# Designing a nanobody against a cupin domain protein

The target is the (S)-ureidoglycine aminohydrolase cupin domain-containing protein from *Conexibacter arvalis*, possibly a single domain of it.

Target sequence: MAMHRMETAGAALTPAGRKATTIAGDPVEAWTALYEDERVEVGVWECTPGSFTSHWDGRTESIHVISGEGTLIEEDGTRHELTPGALVVMPAGARGTWEIRETIVKSYTIVQSG

Starting nanobody, numbered sequentially along its chain: QVQLVESGGGLVQAGGSLRLSCAASGSKIRFILMGWYRQAPGKQREVVATSTSDGITDYADSVKGRFTISRDNDKNTVDLQMNNLKPEDTADYYCRAVRLAPGGGEADYWGQGTQVTVSS

Backbone model:
């Protein structure tokens, strides 16, 4: 199996549209996968300012924030600041709210449960 | 970039059969759900049949016993075998696939549709 590499700065991302669970603003996401198989995906994602809810049913996601600013807020109100260099893991079953103030660009790894 | 392409639509007489096929390209990830929806002129789009990645199938009451959904996870395809077709089955048929999205939640994709016309 070949190794995979990309430059994350200025990566071309495929638009995926507006977040369906939007609370405020007009957050629009885009991403591209560097590597994927039936259970694992690794890539780069961006989302423009806004607020929306999310769930991580059926997979764990690890993210590393490359640029931007925001907060990920758990259902109990616990806040995780998202700034360049932040490493955050959302285990399967996690739920939270994104508050994005400056377009976030992150690398991500998703491992689907099962 | 994920694309869903439907095929198999056409004109058929009542009582006949058609098989619709949908192929997903542009991703190797396993979709958590694939399915078929239809929209007749002047009506809202409705679910026809769905299949989850772990093999759970579900059907609209109007098609139970006549339609069979089947899914090939290795080929990323979902097919709909339609038997004993009725004029009421006339509609545009759309493939849908759902994946777990980066950043949380789900993302879904729709095909462009394939038309099924059932004549009396």
């Amino acid at each position: 199996m070949a190794m995979h590499r990309m430059e994350t700065a200025g990566a071309a991302l495929t638009p995926a549209g507006r977040k369906a669970t939007t609370i405020a603003g007009d957050p629009v996401e885009a991403w591209t996968a560097l590597y994927e198989d039936e259970r694992v995906e690794v890539g780069v994602w961006e989302c423009t300012p806004g607020s929306f809810t999310s769930h991580w049913d059926g997979r764990t996601e690890s993210i590393h924030v490359i640029s931007g600013e925001g907060t990920l807020i758990e259902e109990d109100g616990t806040r995780h600041e998202l700034t360049p260099g932040a490493l955050v893991v959302m285990p399967a079953g996690a739920r939270g709210t994104w508050e994005i103030r400056e377009t976030i660009v992150k690398s991500y790894t998703i491992v689907q449960s099962g | 970039q994920v694309q869903l392409v439907e095929s198999g639509g056409g004109l058929v007489q009542a009582g006949g059969s058609l098989r619709l096929s949908c192929a997903a390209s542009g991703s190797k990830i396993r979709f958590i759900l694939m399915g078929w929806y239809r929209q007749a002129p002047g009506k809202q789009r409705e679910v026809v049949a769905t299949s989850t990645s772990d093999g759970i199938t579900d059907y609209a009451d109007s098609v139970k016993g006549r339609f069979t959904i089947s899914r090939d996870n290795d080929k990323n395809t979902v097919d709909l075998q339609m038997n004993n077709l009725k004029p009421e089955d006339t509609a545009d048929y759309y493939c849908r696939a759902v994946r777990l999205a980066p950043g949380g939640g789900e993302a879904d994709y729709w095909g462009q549709g394939t038309q099924v016309t059932v004549s009396s």

All structures and binding outcomes here are computational predictions, and none has been measured.

## CDR3 and CDR1 against the target

The first mutant changes the binder's CDR3 by A101→E. In the starting design, our initial reference, A101 makes a backbone hydrogen bond to target R59. Predicted binding is weaker. The glutamate keeps that bond, forms a salt bridge with target K19 and rests against W31, but it also approaches target E29. Repulsion between the two acids may outweigh the new attraction.

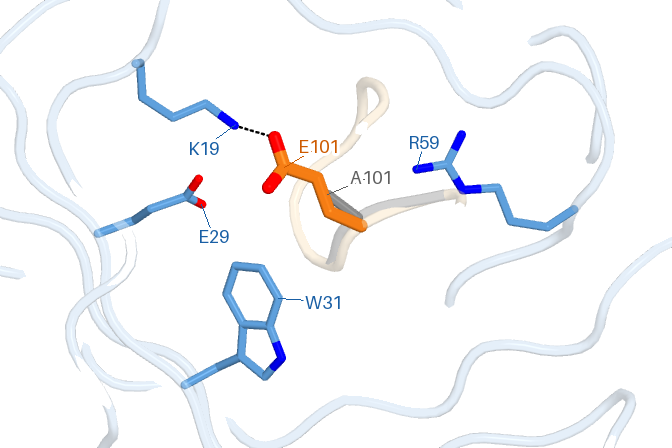
A101→E beside target K19, E29, W31 and R59, with the old side chain gray, the new one orange and target residues blue. These views use one predicted model apiece and draw its polar contacts as dashes; the text counts only contacts that most of the models share.

Next comes I29→V + G103→H + G105→K. I29, in CDR1, lies against target Q112. In CDR3, the backbone of G103 hydrogen-bonds to target S54, E61 and W98, and that of G105 to H55 and R59. The mutant is predicted to bind much more weakly, and no reliable complex emerges. Large side chains may crowd a closely fitted loop, though no single change can be blamed.

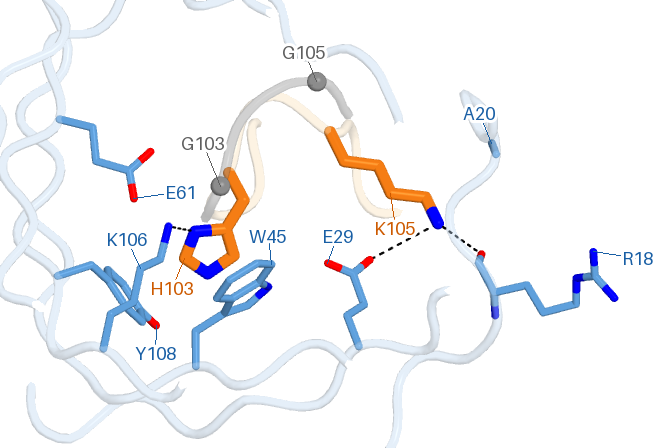
G103→H + G105→K, with target residues including E29, W45, E61 and Y108.

E106→R reverses the charge of a CDR3 residue that only grazes target H55. Predicted binding is essentially unchanged, and the reference stays. The arginine finds no lasting partner, while other binder residues gain contacts with target E36 and lose some with E38 and G58. At this stage, position 106 appears to contribute little.

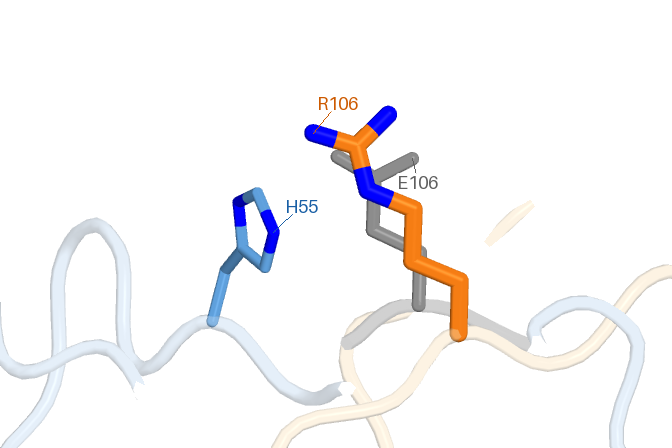
E106→R near target H55.

In I29→A + R30→M + G104→A, the Q112 contact of I29 is again involved. R30 meets target E38 through both a salt bridge and a backbone hydrogen bond, and G104 lightly brushes target K19, S54 to W56, R59 and E61. Much weaker binding is predicted, with no dependable placement of the nanobody. Losing the salt bridge or adding bulk at 104 could each be responsible.

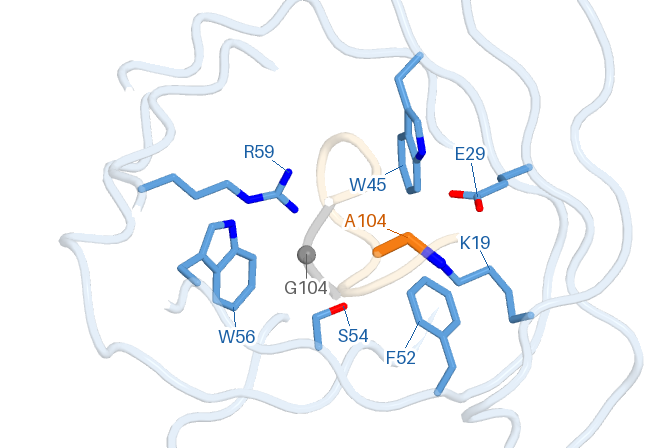
G104→A among target K19, S54, W56 and R59.

## The surface around target Q112 and E41

L100→P replaces a CDR3 leucine that lies against target G58, R59 and Q112. Predicted binding is stronger, and this mutant becomes the reference. Proline retains the R59 and Q112 contacts. Binder R30 now reaches target Q112 and the S113 backbone, and binder A107 meets target W31, while I29 loses its hold on Q112. Because its ring restricts the backbone, proline may steady the loop in a shape that suits this surface.

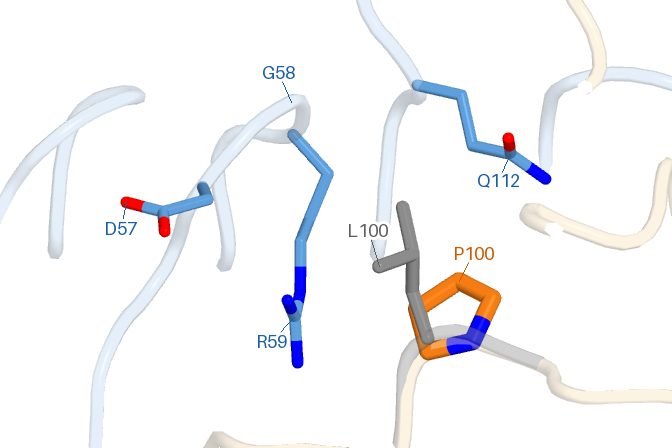
L100→P beside target G58, R59 and Q112.

The next mutant is G26→A + S27→G + R99→Y. In CDR1, G26 skims target E36 and S27 hydrogen-bonds to it, while R99 in CDR3 forms a salt bridge with target E41. The prediction is for much weaker binding. Tyrosine contacts target W31 and hydrogen-bonds to E41, but cannot pair charges with it. Neither A26 nor G27 holds the target, and binder K28 and R30 lose backbone bonds to E36 and E38. The cost could arise in either loop.

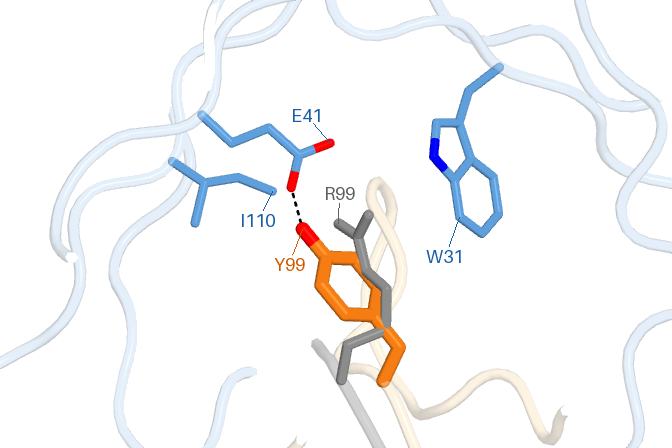
R99→Y with target W31, E41 and I110.

I29→F enlarges a CDR1 side chain that now makes only glancing contact with target E36 to E38, E41 and Q112. Binding is predicted to be stronger, so F29 joins P100 in the reference. The ring settles against target R39, V40, E41, I110 and Q112, and binder R30 gains a salt bridge with E38. Even charged residues offer nonpolar stretches of side chain, and phenylalanine probably covers a surface that isoleucine cannot span.

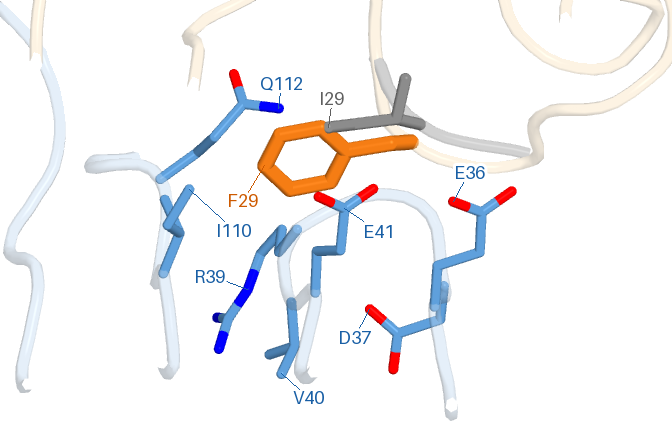
I29→F with target R39, V40, E41, I110 and Q112.

## The CDR3 tip and the target's tryptophans

D58→T + G103→A + G105→N combines a CDR2 position that has no persistent target contact with two CDR3 glycines. These use only their backbones, G103 with target S54, E61 and W98, and G105 with H55 and R59. Predicted binding strengthens, and all three changes are carried forward.

The backbone bonds of both positions survive. A103 adds a methyl group against target W45 and W98, while N105 lies along S54 and H55 and hydrogen-bonds to T21, H55 and the backbone of T53. Binder E106 gains a salt bridge with target R59. T58 stays clear of the target, so the CDR3 changes are the likelier cause, although none is tested alone. Modest side chains seem to fit where histidine and lysine may have been too large.

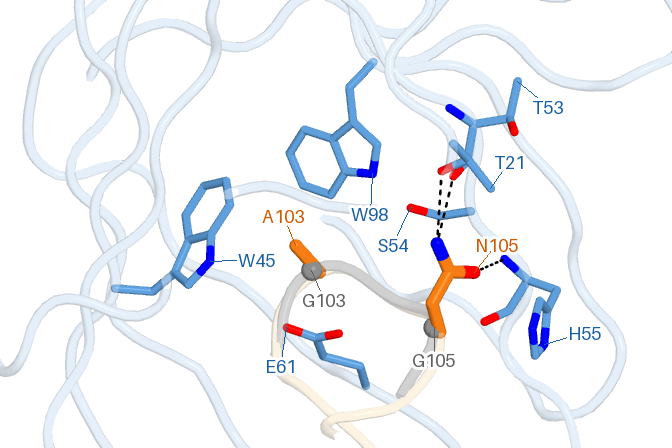
G103→A + G105→N with target T21, W45, S54, H55 and W98.

P102→Y alters a CDR3 proline nestled among target W31, W45, Y108 and I110, with a backbone hydrogen bond to K19. Predicted binding becomes much weaker. Tyrosine keeps most of these partners and hydrogen-bonds to target E41, but gives up I110, and binder G104, N105 and A107 each lose contact. The pocket probably suits a compact ring, with a larger one displacing the neighboring loop.

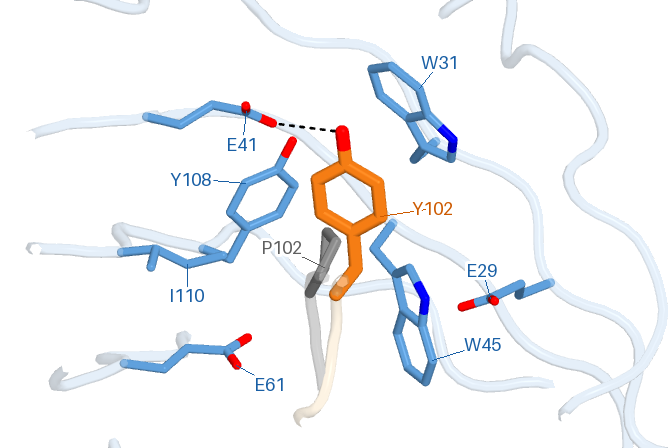
P102→Y among target W31, E41, W45, Y108 and I110.

Both loops change in S27→G + K28→E + A103→R. S27 hydrogen-bonds to target E36, K28 lies along E36 and D37 with a backbone bond to E36, and A103 sits against target W45 and W98. This mutant has much weaker predicted binding and no trustworthy docked structure. Arginine may not fit the alanine's niche, and glutamate would bring negative charge to an acidic edge, but these effects cannot be separated.

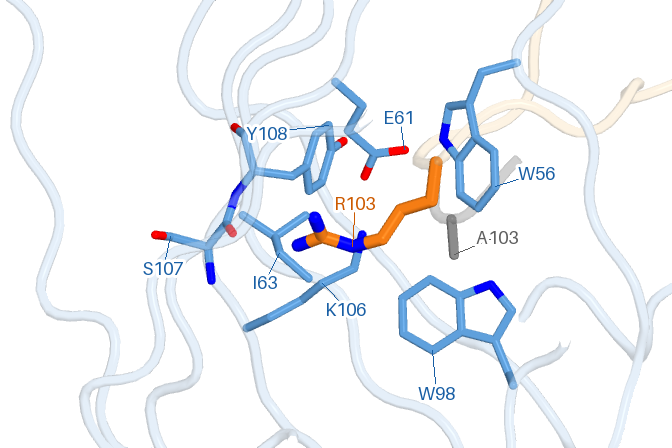
A103→R, overlaid on the earlier design's pose, with target W56, E61, W98 and Y108.

P100→N + G104→A + N105→S stays within CDR3. P100 rests on target R59 and Q112, the G104 backbone bonds to K19, and N105 ties together T21, T53, S54, H55 and R59. Binding is predicted to be far weaker. N100 hydrogen-bonds to target R59 and Q112, A104 presses against S54 to W56, and S105 turns to K19 and E29. Binder R30 lets go of target Q112 and S113. The loop appears to rearrange, and its new hydrogen bonds do not seem to repay the lost fit.

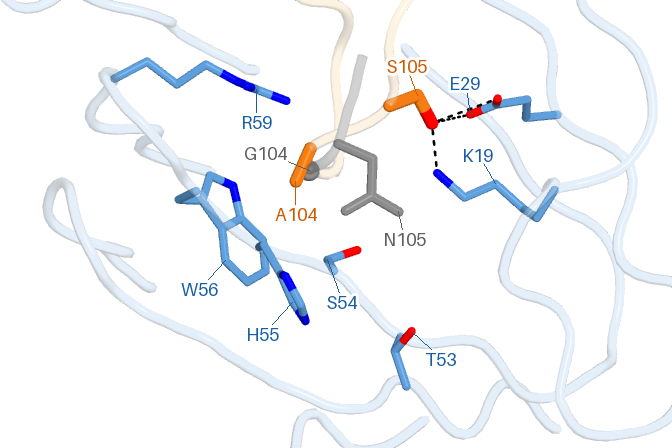
N105→S + G104→A with target K19, E29, S54, H55 and W56.

## CDR1 and the acidic edge

F29→R puts a positive charge where the binder's ring covers target R39, V40, E41, I110 and Q112. The result is much weaker predicted binding. Arginine forms a salt bridge with target E41, touches E36 and hydrogen-bonds to Q112, but abandons R39, V40 and I110. Binder R30 also loses Q112 and S113. Nonpolar coverage seems to be worth more here than a charge pair.

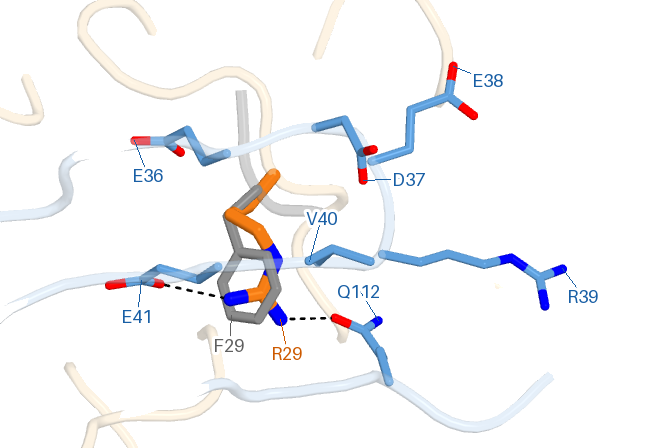
F29→R with target E36, R39, V40, E41 and Q112.

The mutant G26→S + G104→R + E106→T replaces G26, at the fringe of target E36, along with G104, whose backbone bonds to K19, and E106, which now engages target H55 and R59. Predicted binding is far weaker, and the complex cannot be modelled with confidence. Both glycines may be needed for loop shape, and threonine cannot form the R59 salt bridge, so the cause remains open.

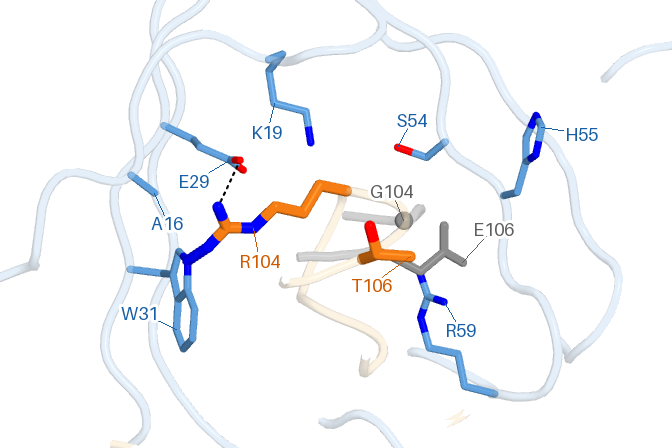
G104→R + E106→T with target K19, E29, H55 and R59.

K28→H changes the CDR1 residue that lies along target E36 and D37 and bonds to E36 through its backbone. Predicted binding holds level, and the reference keeps its lysine. Histidine reproduces the same contacts, suggesting that a full positive charge is unnecessary here.

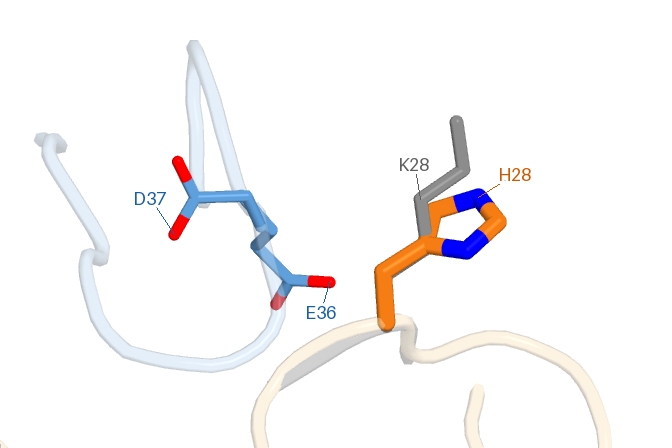
K28→H beside target E36 and D37.

K28→S puts a much shorter side chain at that same contact with target E36 and D37. There is little difference in predicted binding, so K28 again stays. Serine gives up the side-chain packing, but preserves the backbone bond and adds a hydrogen bond to the E36 backbone. This position probably works mainly through its main chain.

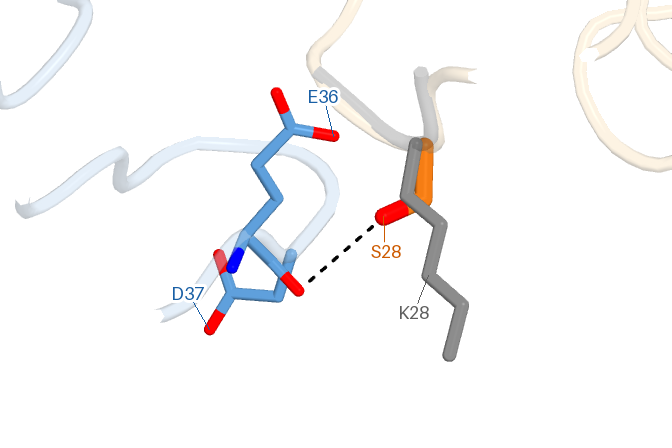
K28→S beside target E36 and D37.

G26→A adds only a methyl group to a CDR1 residue that hardly reaches target E36. Much weaker binding is predicted. Alanine makes no stable target contact, yet binder K28 trades its backbone bond to E36 for a salt bridge, and F29 loses target R39 and V40. Glycine allows backbone angles that other residues disfavor, and CDR1 may need them to present F29. This change could also account for the earlier result with G26→A + S27→G + R99→Y.

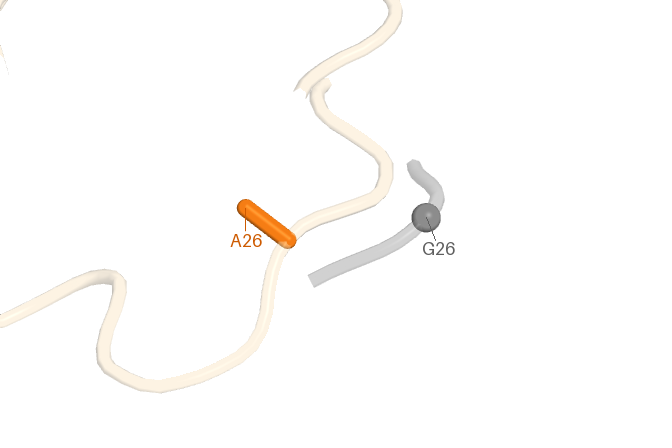
G26→A, with the old binder overlaid on the new pose and no target residue close enough to draw.

## CDR3 near target R59 and K19

P100→L restores the original leucine where proline contacts target R59 and Q112. Predicted binding is weaker. Leucine regains target G58, but binder R30 loses contacts with Q112 and S113, and A101 loses its backbone bond to R59. Proline is thus favored in two different backgrounds, probably for the way it positions other residues.

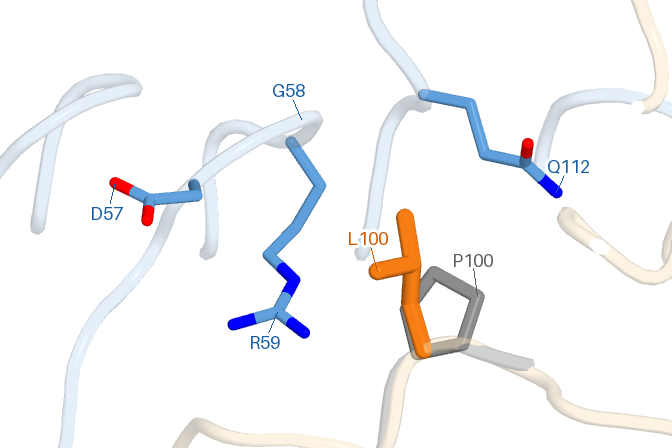
P100→L beside target G58, R59 and Q112.

F29→V + P100→I + Y109→R changes the ring spanning target R39 to E41, I110 and Q112, the proline against R59 and Q112, and a CDR3 tyrosine that just brushes target W31. The mutant is expected to bind much more weakly. V29 reaches only target E36, I100 contacts R59, I110 and Q112, and R109 has no consistent partner. Losing F29 and P100 is a plausible cause, given the single changes at those positions.

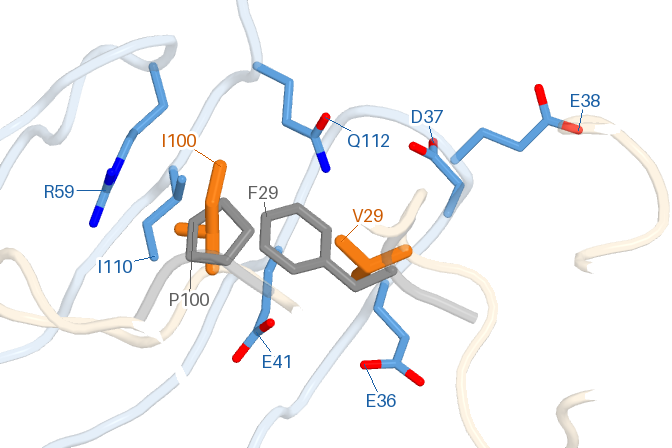
F29→V + P100→I with target E36, E41, R59, I110 and Q112.

G104→L places a branched side chain on the CDR3 glycine whose backbone bonds to target K19. Predicted binding is far weaker. Leucine lies against target E29 instead, and hydrogen bonds disappear between binder A103 and target W98, N105 and T21, and R30 and Q112. The turn probably needs glycine's small size or flexibility, which also fits the mutants carrying alanine or arginine here.

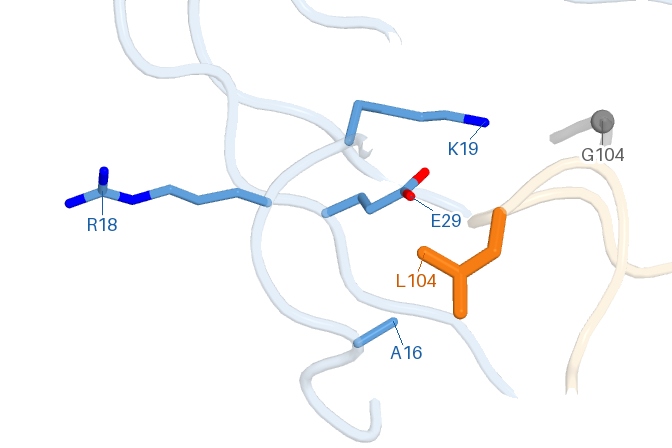
G104→L, with the old binder overlaid on the new pose, near target A16, R18, K19 and E29.

## What the target wants from a binder

The best design carries I29→F + D58→T + L100→P + G103→A + G105→N. Its interface is modelled with confidence, and its predicted binding is much stronger than that of the starting nanobody.

Final sequence: QVQLVESGGGLVQAGGSLRLSCAASGSKFRFILMGWYRQAPGKQREVVATSTSDGITTYADSVKGRFTISRDNDKNTVDLQMNNLKPEDTADYYCRAVRPAPAGNEADYWGQGTQVTVSS

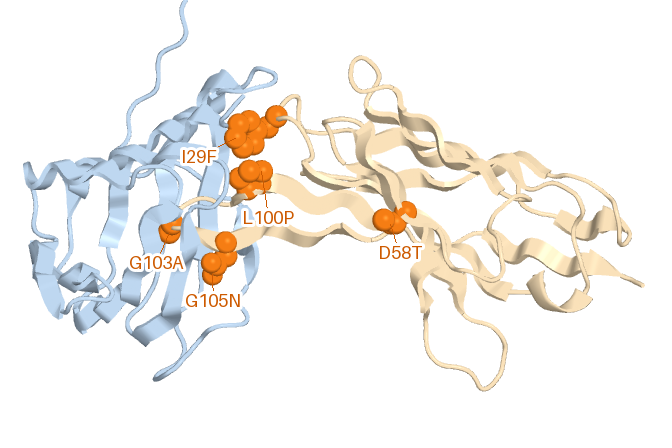
The final complex, with the target pale blue, the binder pale orange and side chains that differ from the start shown as orange spheres.

The predictions favor a compact CDR3 that leaves its backbone free to hydrogen-bond with the target. Proline suits binder position 100, against target R59 and Q112, and position 102, among target W31, W45, Y108 and I110. Alanine is preferred to glutamate at 101, and glycine to leucine at 104. A small nonpolar side chain at 103, against target W45 and W98, and asparagine at 105, beside T21 and H55, are supported as a pair.

In CDR1, the predictions favor glycine at 26 and an aromatic ring at 29, covering target V40, I110 and their neighbors. Position 28 accepts lysine, histidine or serine. Binder S27, R30 and R99 engage the target's acidic E36, E38 and E41 and appear worth keeping, although none is changed alone.

The changes to avoid are those that add bulk to the CDR3 tip, replace the glycines at 26 or 104, or bring an acid near target E29. Against this target, a new salt bridge or hydrogen bond is not predicted to make up for disturbing the fit of the loops.